Changing a nanobody against ribosomal protein L22

The target is 50S ribosomal protein L22 from Candidatus Berkelbacteria: MKTINITKRYAKIAPRKIRIVGYEIKYLTIEKAQRKLFLIKKYGARILEKMLSNGINILNEKNLEKNDFVISAIRADQGPALKRHIPRSRGRTSPLKKFQSHITIELSKK

The starting nanobody, numbered sequentially along its chain: QVQLAESGGGLVQAGGSLRLSCAASGRTISGFILGWFRQAPGKERDFVAGIQRSGRDTYYADSVKGRFTITRDNYKNTLYLQMDSLKPEDTAVYYCKGSLLIPERGRVLDVWGQGTLVTVSS

Structure prediction before any mutation:
């Protein structure tokens, strides 16, 4: 097996916000990425950390060592937008779009 | 509303052992990622060890691998750091940190303890 993919669909975060954090951990070993994601105080960092935790569980189930893998790619694709309305003056409401992402982490053997 | 309190620090001779505890109150730690950091005088706070929500995966700074062991007990609501083969370079104030994802608010809850001093004499 050359790669392991972890996917989170419909994550409640804009793709740009995932990509910013993803750039910081791309090509790192899993342990270095874990350290960085723990320190970055951004919502995207915790989403990626949780996805990476799931990836580590998959590696363990396959009797693979996490230290043999690096983060080879992080992709964030635009998912459906969530439409919200917020109260405004004079009884009106304003639309508010909340973007979603389909996120993929690729783990590749060194 | 969660608070972390470290204990177990003290003075120990090089080669000795200490066990640090980090007790949480106000909220269960079961959903948190948890870790230990340390700050030596005049230096920045450095990562020491981290542990997954489940407790099944741990990761360490290179300087402590093989000597330190991080564990968590969600029933006792406590994080631990077992420190063996202590060196004078391990002298620092040790802090525990917890982080929880709050998806309904799109927010992260980060919390730090107040620290416990560990002094390792030669």
């Amino acid at each position: 097996m050359k790669t392991i993919n972890i996917t989170k669909r419909y994550a409640k975060i804009a793709p740009r916000k995932i990509r910013i954090v993803g750039y910081e951990i791309k090509y790192l070993t899993i342990e270095k990425a874990q350290r960085k994601l723990f320190l970055i105080k951004k919502y995207g960092a915790r989403i990626l950390e949780k996805m990476l935790s799931n990836g580590i569980n998959i590696l363990n189930e396959k009797n693979l060592e996490k230290n043999d893998f690096v983060i080879s790619a992080i992709r964030a694709d635009q998912g459906p937008a969530l439409k919200r309305h917020i109260p405004r003056s004079r009884g009106r409401t304003s639309p508010l779009k909340k973007f979603q992402s389909h996120i993929t982490i690729e783990l590749s053997k060194k | 509303q969660v608070q972390l309190a470290e204990s177990g620090g003290g003075l120990v001779q090089a080669g000795g052992s200490l066990r640090l505890s980090c007790a949480a109150s106000g909220r269960t730690i079961s959903g948190f990622i948890l870790g230990w950091f340390r700050q030596a005088p005049g230096k920045e706070r450095d990562f020491v060890a981290g542990i997954q929500r489940s407790g099944r995966d741990t990761y360490y700074a290179d300087s402590v691998k093989g000597r330190f062991t991080i564990t968590r007990d969600n029933y006792k609501n406590t994080l631990y750091l077992q420190m063996d083969s202590l060196k004078p370079e391990d002298t620092a104030v040790y802090y525990c940190k917890g982080s929880l994802l709050i998806p309904e608010r799109g927010r992260v809850l980060d919390v730090w303890g107040q620290g416990t001093l560990v002094t390792v004499s030669s």

All structures and effects below come from a prediction model, and real binding may differ.

Trial 1 is V108Y+D110W in the nanobody's CDR3, where Val108 packs against target Arg46 and Asp110 forms a salt bridge with it. Predicted affinity decreases sharply from that of the parent, meaning the best design so far. No reliable pose emerges. Two large rings may crowd Arg46 while removing its charge partner.

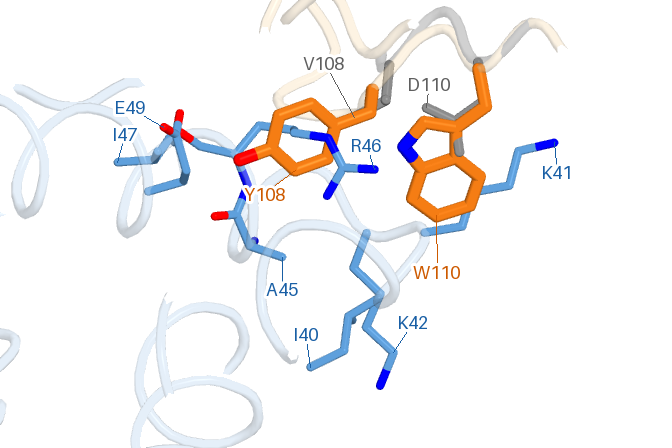
V108Y+D110W on the parent's pose near target Lys42 and Arg46, with old side chains gray, new ones orange and target residues blue. The close-ups each come from a single predicted structure, whose polar contacts are dashed; a bond that most other predictions lack is treated as absent in the text.

Trial 2 makes D57K+R107N+V108L. In CDR2, Asp57 hydrogen-bonds to target Gln34, packs against Ile56 and pairs with Lys66. Arg107 grazes target Tyr43, and Val108 rests on Arg46. This is expected to hurt badly. The model cannot place the variant confidently, and repulsion between the new lysine and target Lys66 is one plausible cause.

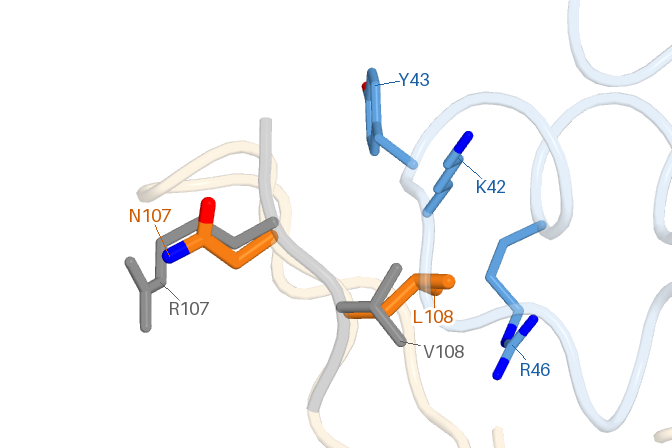
V108L+R107N on the parent's pose, by target Lys42, Tyr43 and Arg46.

Trial 3, L101V+D110V, replaces a CDR3 leucine lying against target Tyr43 and Arg46, along with Arg46's acidic partner. Predicted binding is reduced. The nanobody docks differently, with Val101 on target Ile20 and Tyr23 and Val110 making no lasting contact. Weakening the hold around Arg46 probably unsettles the original pose.

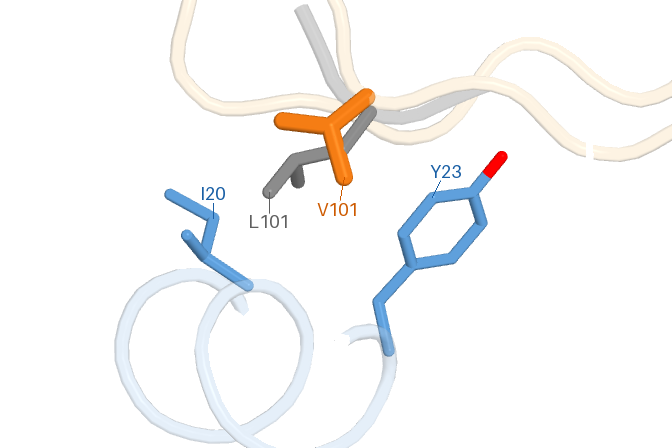
L101V with target Ile20 and Tyr23, the parent overlaid on the variant's pose.

Trial 4 is T58E+Y59E in CDR2. Thr58 makes a backbone hydrogen bond to target Lys66, and Tyr59 covers target Glu31, Gln34 and Arg35. The pair is expected to reduce affinity greatly. The pose becomes uncertain, perhaps because a broad ring is lost and negative charge arrives near Glu31.

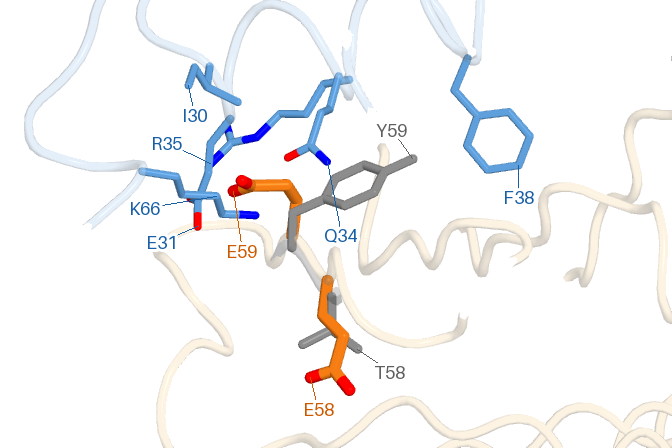
T58E+Y59E on the parent's pose, near target Glu31, Gln34, Arg35 and Lys66.

Trial 5, L34M+R107L, changes a CDR1 leucine that skims target Phe38 and the arginine that skims target Tyr43. Predicted binding is improved, and this becomes the parent. Both new side chains stay just as marginal, so the contacts offer no explanation. Shedding a positive charge near a basic surface might contribute.

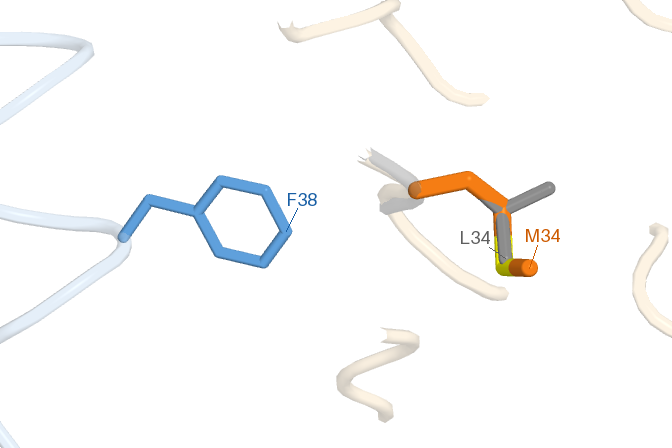
L34M beside target Phe38.

Trial 6 uses M34L+R53W+L107R, reversing those peripheral changes and replacing CDR2's Arg53, which forms a salt bridge with target Glu49. Predicted affinity decreases. Trp53 leans on target Lys50, and the backbone of nanobody Tyr60 gains a hydrogen bond to target Glu31. The lost bridge, the reversions or both could be responsible.

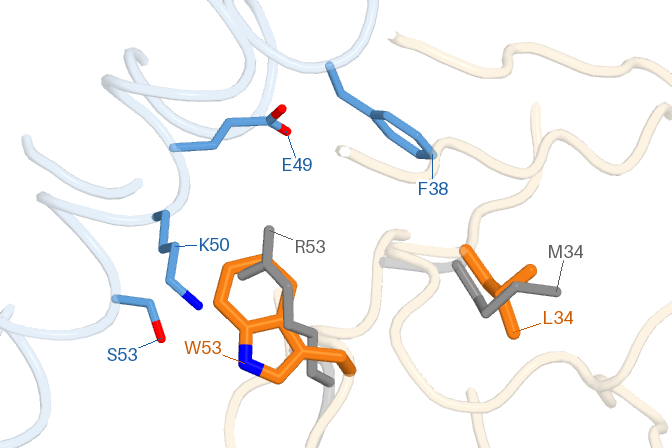
R53W+M34L with target Phe38, Glu49, Lys50 and Ser53.

Trial 7 is Q52T+D57Y+L101S. Gln52 brushes target Ser53, Asp57 meets target Gln34, Ile56 and Lys66, and Leu101 sits on target Tyr43 and Arg46. The set is expected to hurt. Thr52 makes only light contact, Ser101 keeps leucine's neighbors, and Tyr57 packs on target Ile56 and hydrogen-bonds to Asn57 and Asn60. These new bonds may not repay the lost Lys66 salt bridge and the smaller side chain at 101.

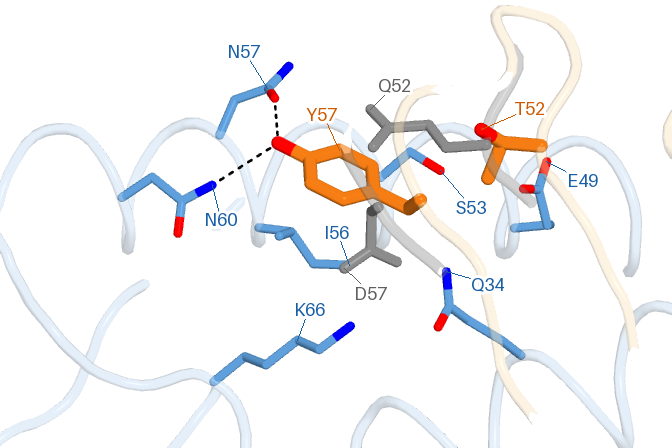
D57Y+Q52T with target Gln34, Ser53, Ile56, Asn57, Asn60 and Lys66.

Trial 8 combines G35E+R53Y+Y59R. CDR1's Gly35 lies just within reach of target Phe38, Arg53 pairs with target Glu49, and Tyr59 spans target Glu31, Gln34 and Arg35. Predicted binding is greatly reduced. With no trustworthy pose, the suspects include an acid crowding Phe38, the missing salt bridge and an arginine facing Arg35.

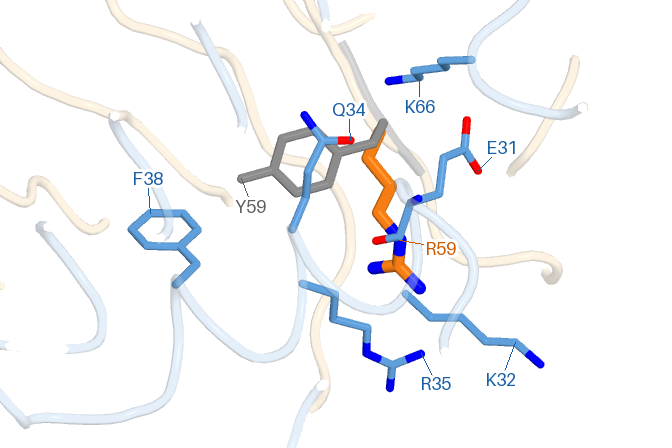
Y59R on the parent's pose, near target Glu31, Gln34, Arg35 and Phe38.

Trial 9 is Y59F+L101M+P103I. Tyr59 lies over target Glu31, Gln34 and Arg35, Leu101 over target Tyr43 and Arg46, and Pro103 at the edge of Tyr43. This is expected to enhance affinity, so all three carry into the new parent. Phe59 keeps the old contacts and adds target Phe38, while Met101 and Ile103 touch what their predecessors did. In the nanobody framework, Phe47 also reaches Phe38, and Tyr60 gains a backbone bond to target Glu31. Better enclosure of Phe38 is a reasonable explanation, though no single change can be credited.

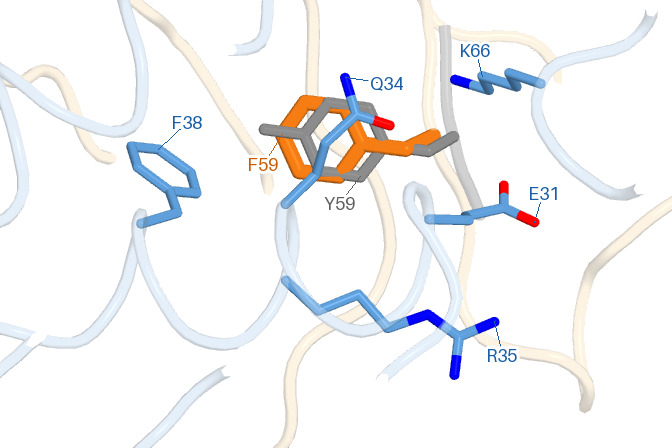
Y59F with target Glu31, Gln34, Arg35 and Phe38.

Trial 10, G35Y+F59Y, alters the glycine bordering target Phe38 and the phenylalanine that covers it and Glu31, Gln34 and Arg35. Predicted affinity decreases steeply. No dependable pose is found. Earlier parents accommodate Tyr59, so a lack of room at 35 seems the likelier cause.

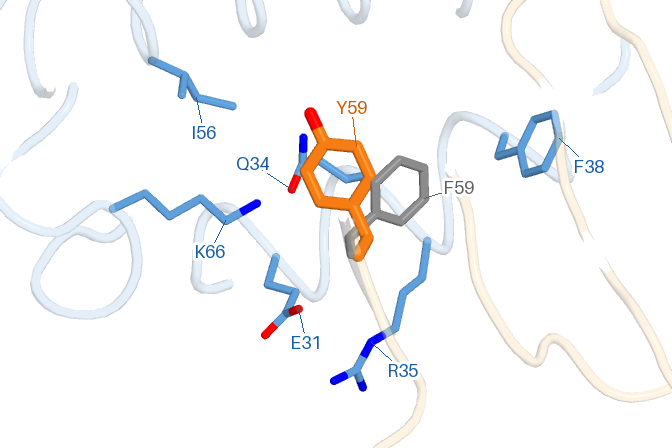
F59Y on the parent's pose, near target Glu31, Gln34, Arg35 and Phe38.

Trial 11 makes I33Y+D57F+D110L. CDR1's Ile33 packs against target Phe38 and Glu49, while Asp57 and Asp110 pair with target Lys66 and Arg46. It is expected to hurt severely. The binding mode is unresolved, plausibly because both acids disappear while extra bulk arrives beside Phe38.

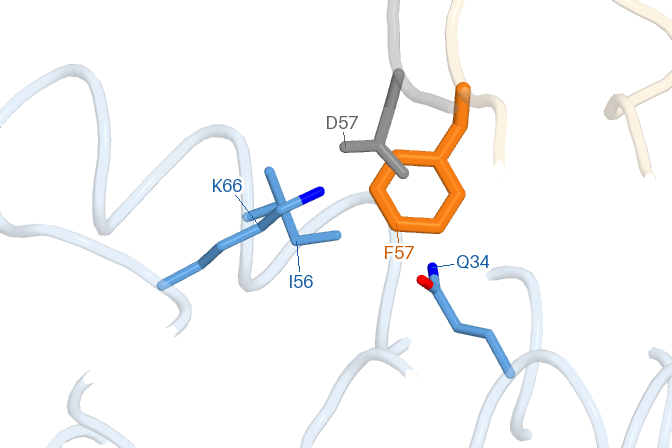
D57F with target Gln34, Ile56 and Lys66.

Trial 12 is M101D+V108A. Both old side chains pack on target Tyr43 and Arg46, and Val108 also reaches Lys42. Predicted binding is reduced. Asp101 keeps its neighbors and adds a salt bridge to target Lys50, but Ala108 touches only Arg46, and nanobody Ser99 loses its hydrogen bond to that arginine. Nonpolar coverage seems to be worth more here than an added charge pair.

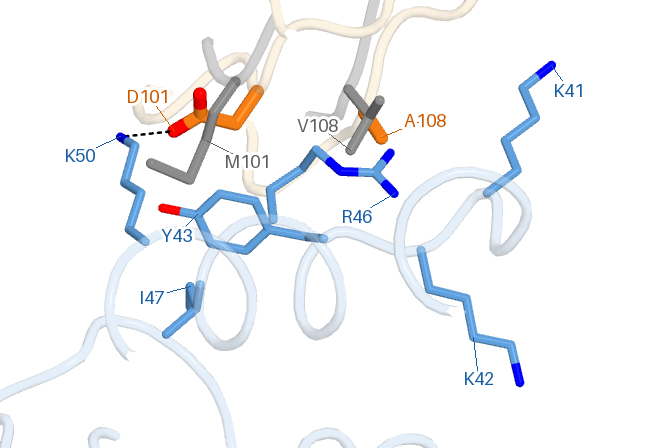
M101D+V108A with target Lys42, Tyr43, Arg46 and Lys50.

Trial 13, I103G+G106L, changes two CDR3 residues that only graze target Tyr43. Predicted affinity decreases. Leu106 now packs on Tyr43, and Gly103 has no stable contact. That exchange does not account for the result, though moving a glycine could alter the loop's preferred shape.

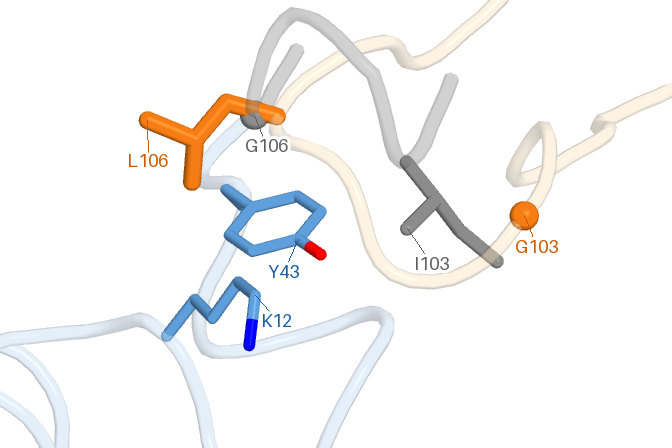
G106L+I103G with target Lys12 and Tyr43.

Trial 14 is T58D+S99T+G106E. Thr58 bonds through its backbone to target Lys66, Ser99 touches target Phe38 and hydrogen-bonds to Arg46, and Gly106 borders target Tyr43. The combination is expected to reduce affinity. Asp58 keeps the backbone bond, and Glu106 packs on Tyr43 and pairs with target Lys98. Thr99 still touches Phe38, but Arg46 loses both that hydrogen bond and its bridge to nanobody Asp110, which probably outweighs the gains.

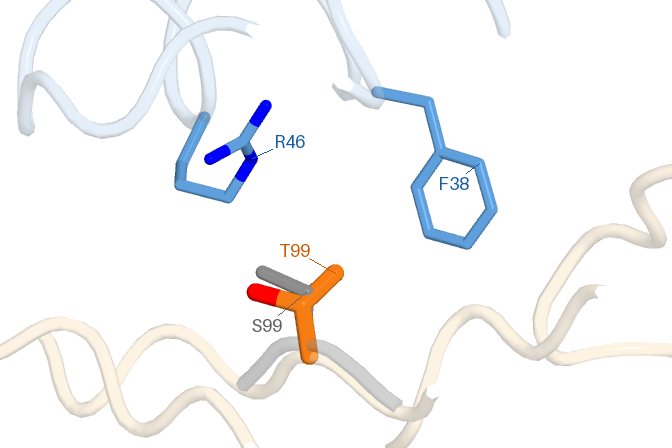
S99T with target Phe38 and Arg46.

Trial 15, S99R+V108I, replaces the serine between target Phe38 and Arg46 and the valine on target Lys42, Tyr43 and Arg46. Predicted binding is reduced. Arg99 hydrogen-bonds to the backbone of target Leu37 and Phe38 but puts its charge beside Arg46, and Ile108 retains only Tyr43. Nanobody Ile103 and Glu104 reach target Lys50, while Gln52 and Arg53 let go of target Glu49. The long arginine may be shifting the interface at the expense of better contacts.

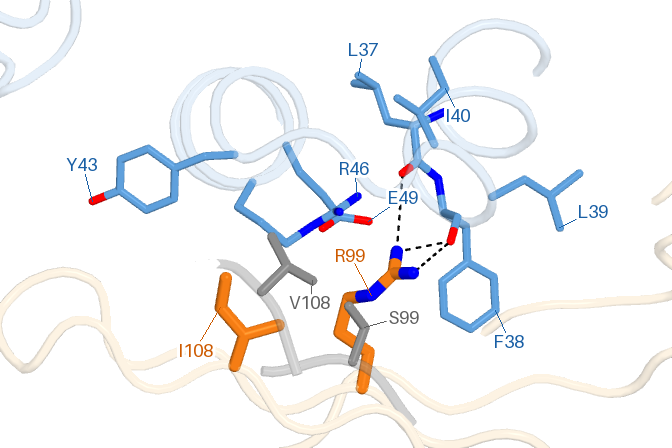
S99R+V108I with target Leu37, Phe38, Tyr43, Arg46 and Glu49.

Trial 16 combines R53P+F59Y+V108I. Arg53 pairs with target Glu49, Phe59 extends from target Glu31 to Phe38, and Val108 covers target Lys42, Tyr43 and Arg46. Predicted affinity decreases by a wide margin. Pro53 makes no persistent contact, nanobody Gln52 loses its hydrogen bond to Glu49, Tyr59 misses Phe38, and Ile108 misses Lys42. Abandoning Glu49 is a likely cause, and proline may also distort CDR2.

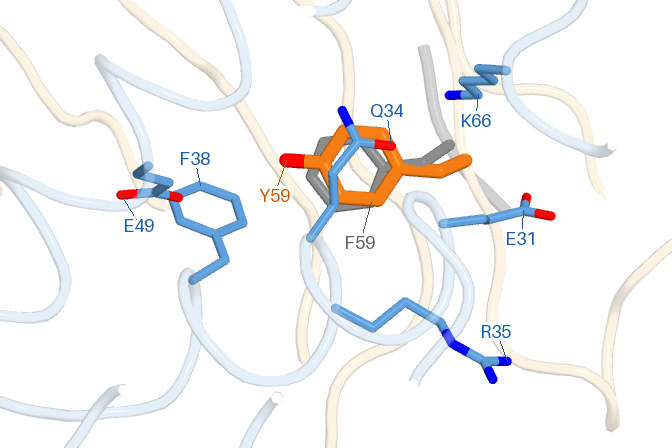
F59Y with target Glu31, Gln34, Arg35, Phe38 and Glu49.

Trial 17 is F59Y+D110E, changing the same ring on target Phe38 and the acid that touches target Lys41 and pairs with Arg46. Predicted binding is essentially unchanged, and the parent stays. Glu110 preserves both contacts. Tyr59 loses Phe38 and nanobody Gln52 loses target Glu49, while Asp57 adds packing on target Lys66. Keeping a ring and an acid appears sufficient, suggesting that F59Y is not the main problem in trials 10 and 16.

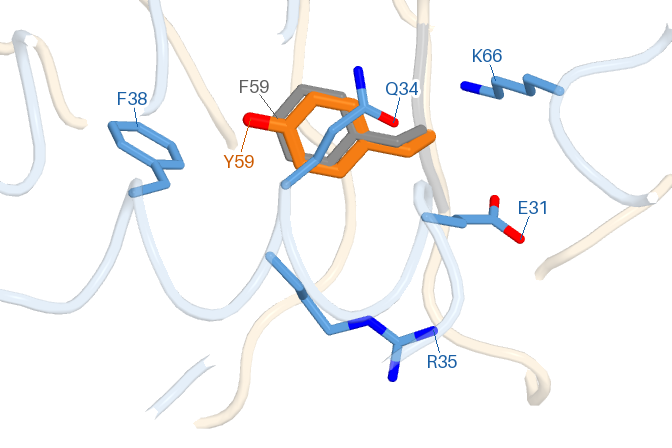
F59Y with target Glu31, Gln34, Arg35, Phe38 and Lys66.

Trial 18, F59L+I102V, replaces the ring over target Glu31, Gln34, Arg35 and Phe38 and a CDR3 isoleucine just brushing target Tyr43. This is expected to hurt considerably. The model settles on no convincing pose. Leucine may lack the flat face needed to cover that helix, although the change at 102 could contribute.

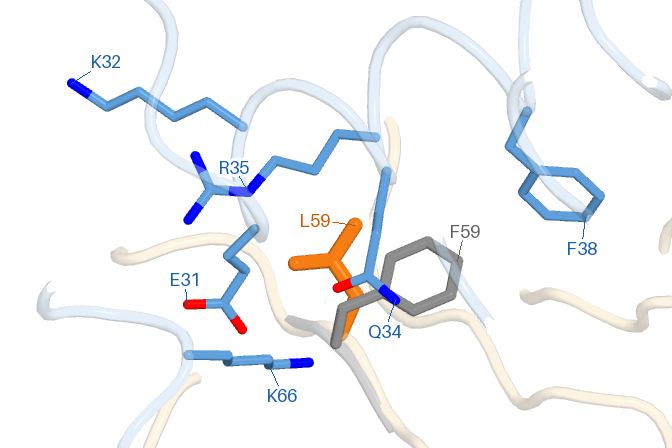
F59L on the parent's pose, near target Glu31, Gln34, Arg35 and Phe38.

Trial 19 makes R53K+I102L, at the partner of target Glu49 and the isoleucine skirting target Tyr43. Predicted binding is reduced. Leu102 stays peripheral, Lys53 holds no steady contact, and nanobody Gln52 loses its bond to Glu49. Positive charge alone seems insufficient, perhaps because arginine's reach and broad hydrogen-bonding tip matter.

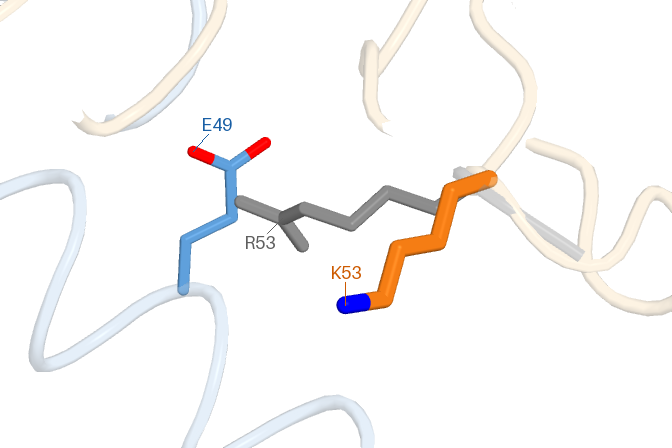
R53K with target Glu49.

The best design comes from trial 9 and carries L34M+Y59F+L101M+P103I+R107L. Its interface is modeled with confidence, and its predicted binding is greatly improved over the start.

Its sequence is: QVQLAESGGGLVQAGGSLRLSCAASGRTISGFIMGWFRQAPGKERDFVAGIQRSGRDTFYADSVKGRFTITRDNYKNTLYLQMDSLKPEDTAVYYCKGSLMIIERGLVLDVWGQGTLVTVSS

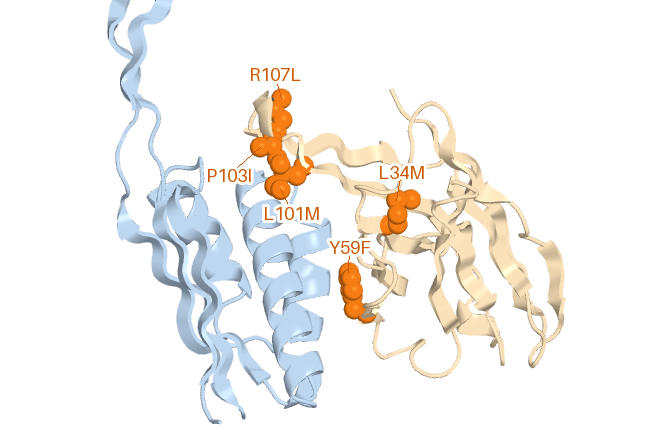
The final complex, with the target pale blue, the nanobody pale orange and side chains that differ from the start as orange spheres.

The predictions favor a binder that surrounds target Phe38 with nonpolar groups, here Ile33, Phe37, Phe47 and Phe59. Position 59 suits an aromatic ring, phenylalanine or tyrosine, which also covers target Glu31, Gln34 and Arg35. Target Tyr43 and Arg46 favor methionine or leucine at nanobody position 101 and valine at 108. Around this packing, the preferred polar partners are Arg53 for target Glu49, Asp57 for target Lys66 and Gln34, and Ser99 plus an acid at 110 for target Arg46.

Most changes come in groups, so the cautions are inferences. The predictions argue against replacing nanobody Gly35 with larger residues, losing the ring at 59, enlarging Ser99, shrinking the side chains at 101 and 108, or swapping Arg53 even for lysine. New salt bridges at the rim are not expected to make up for disturbing these central contacts.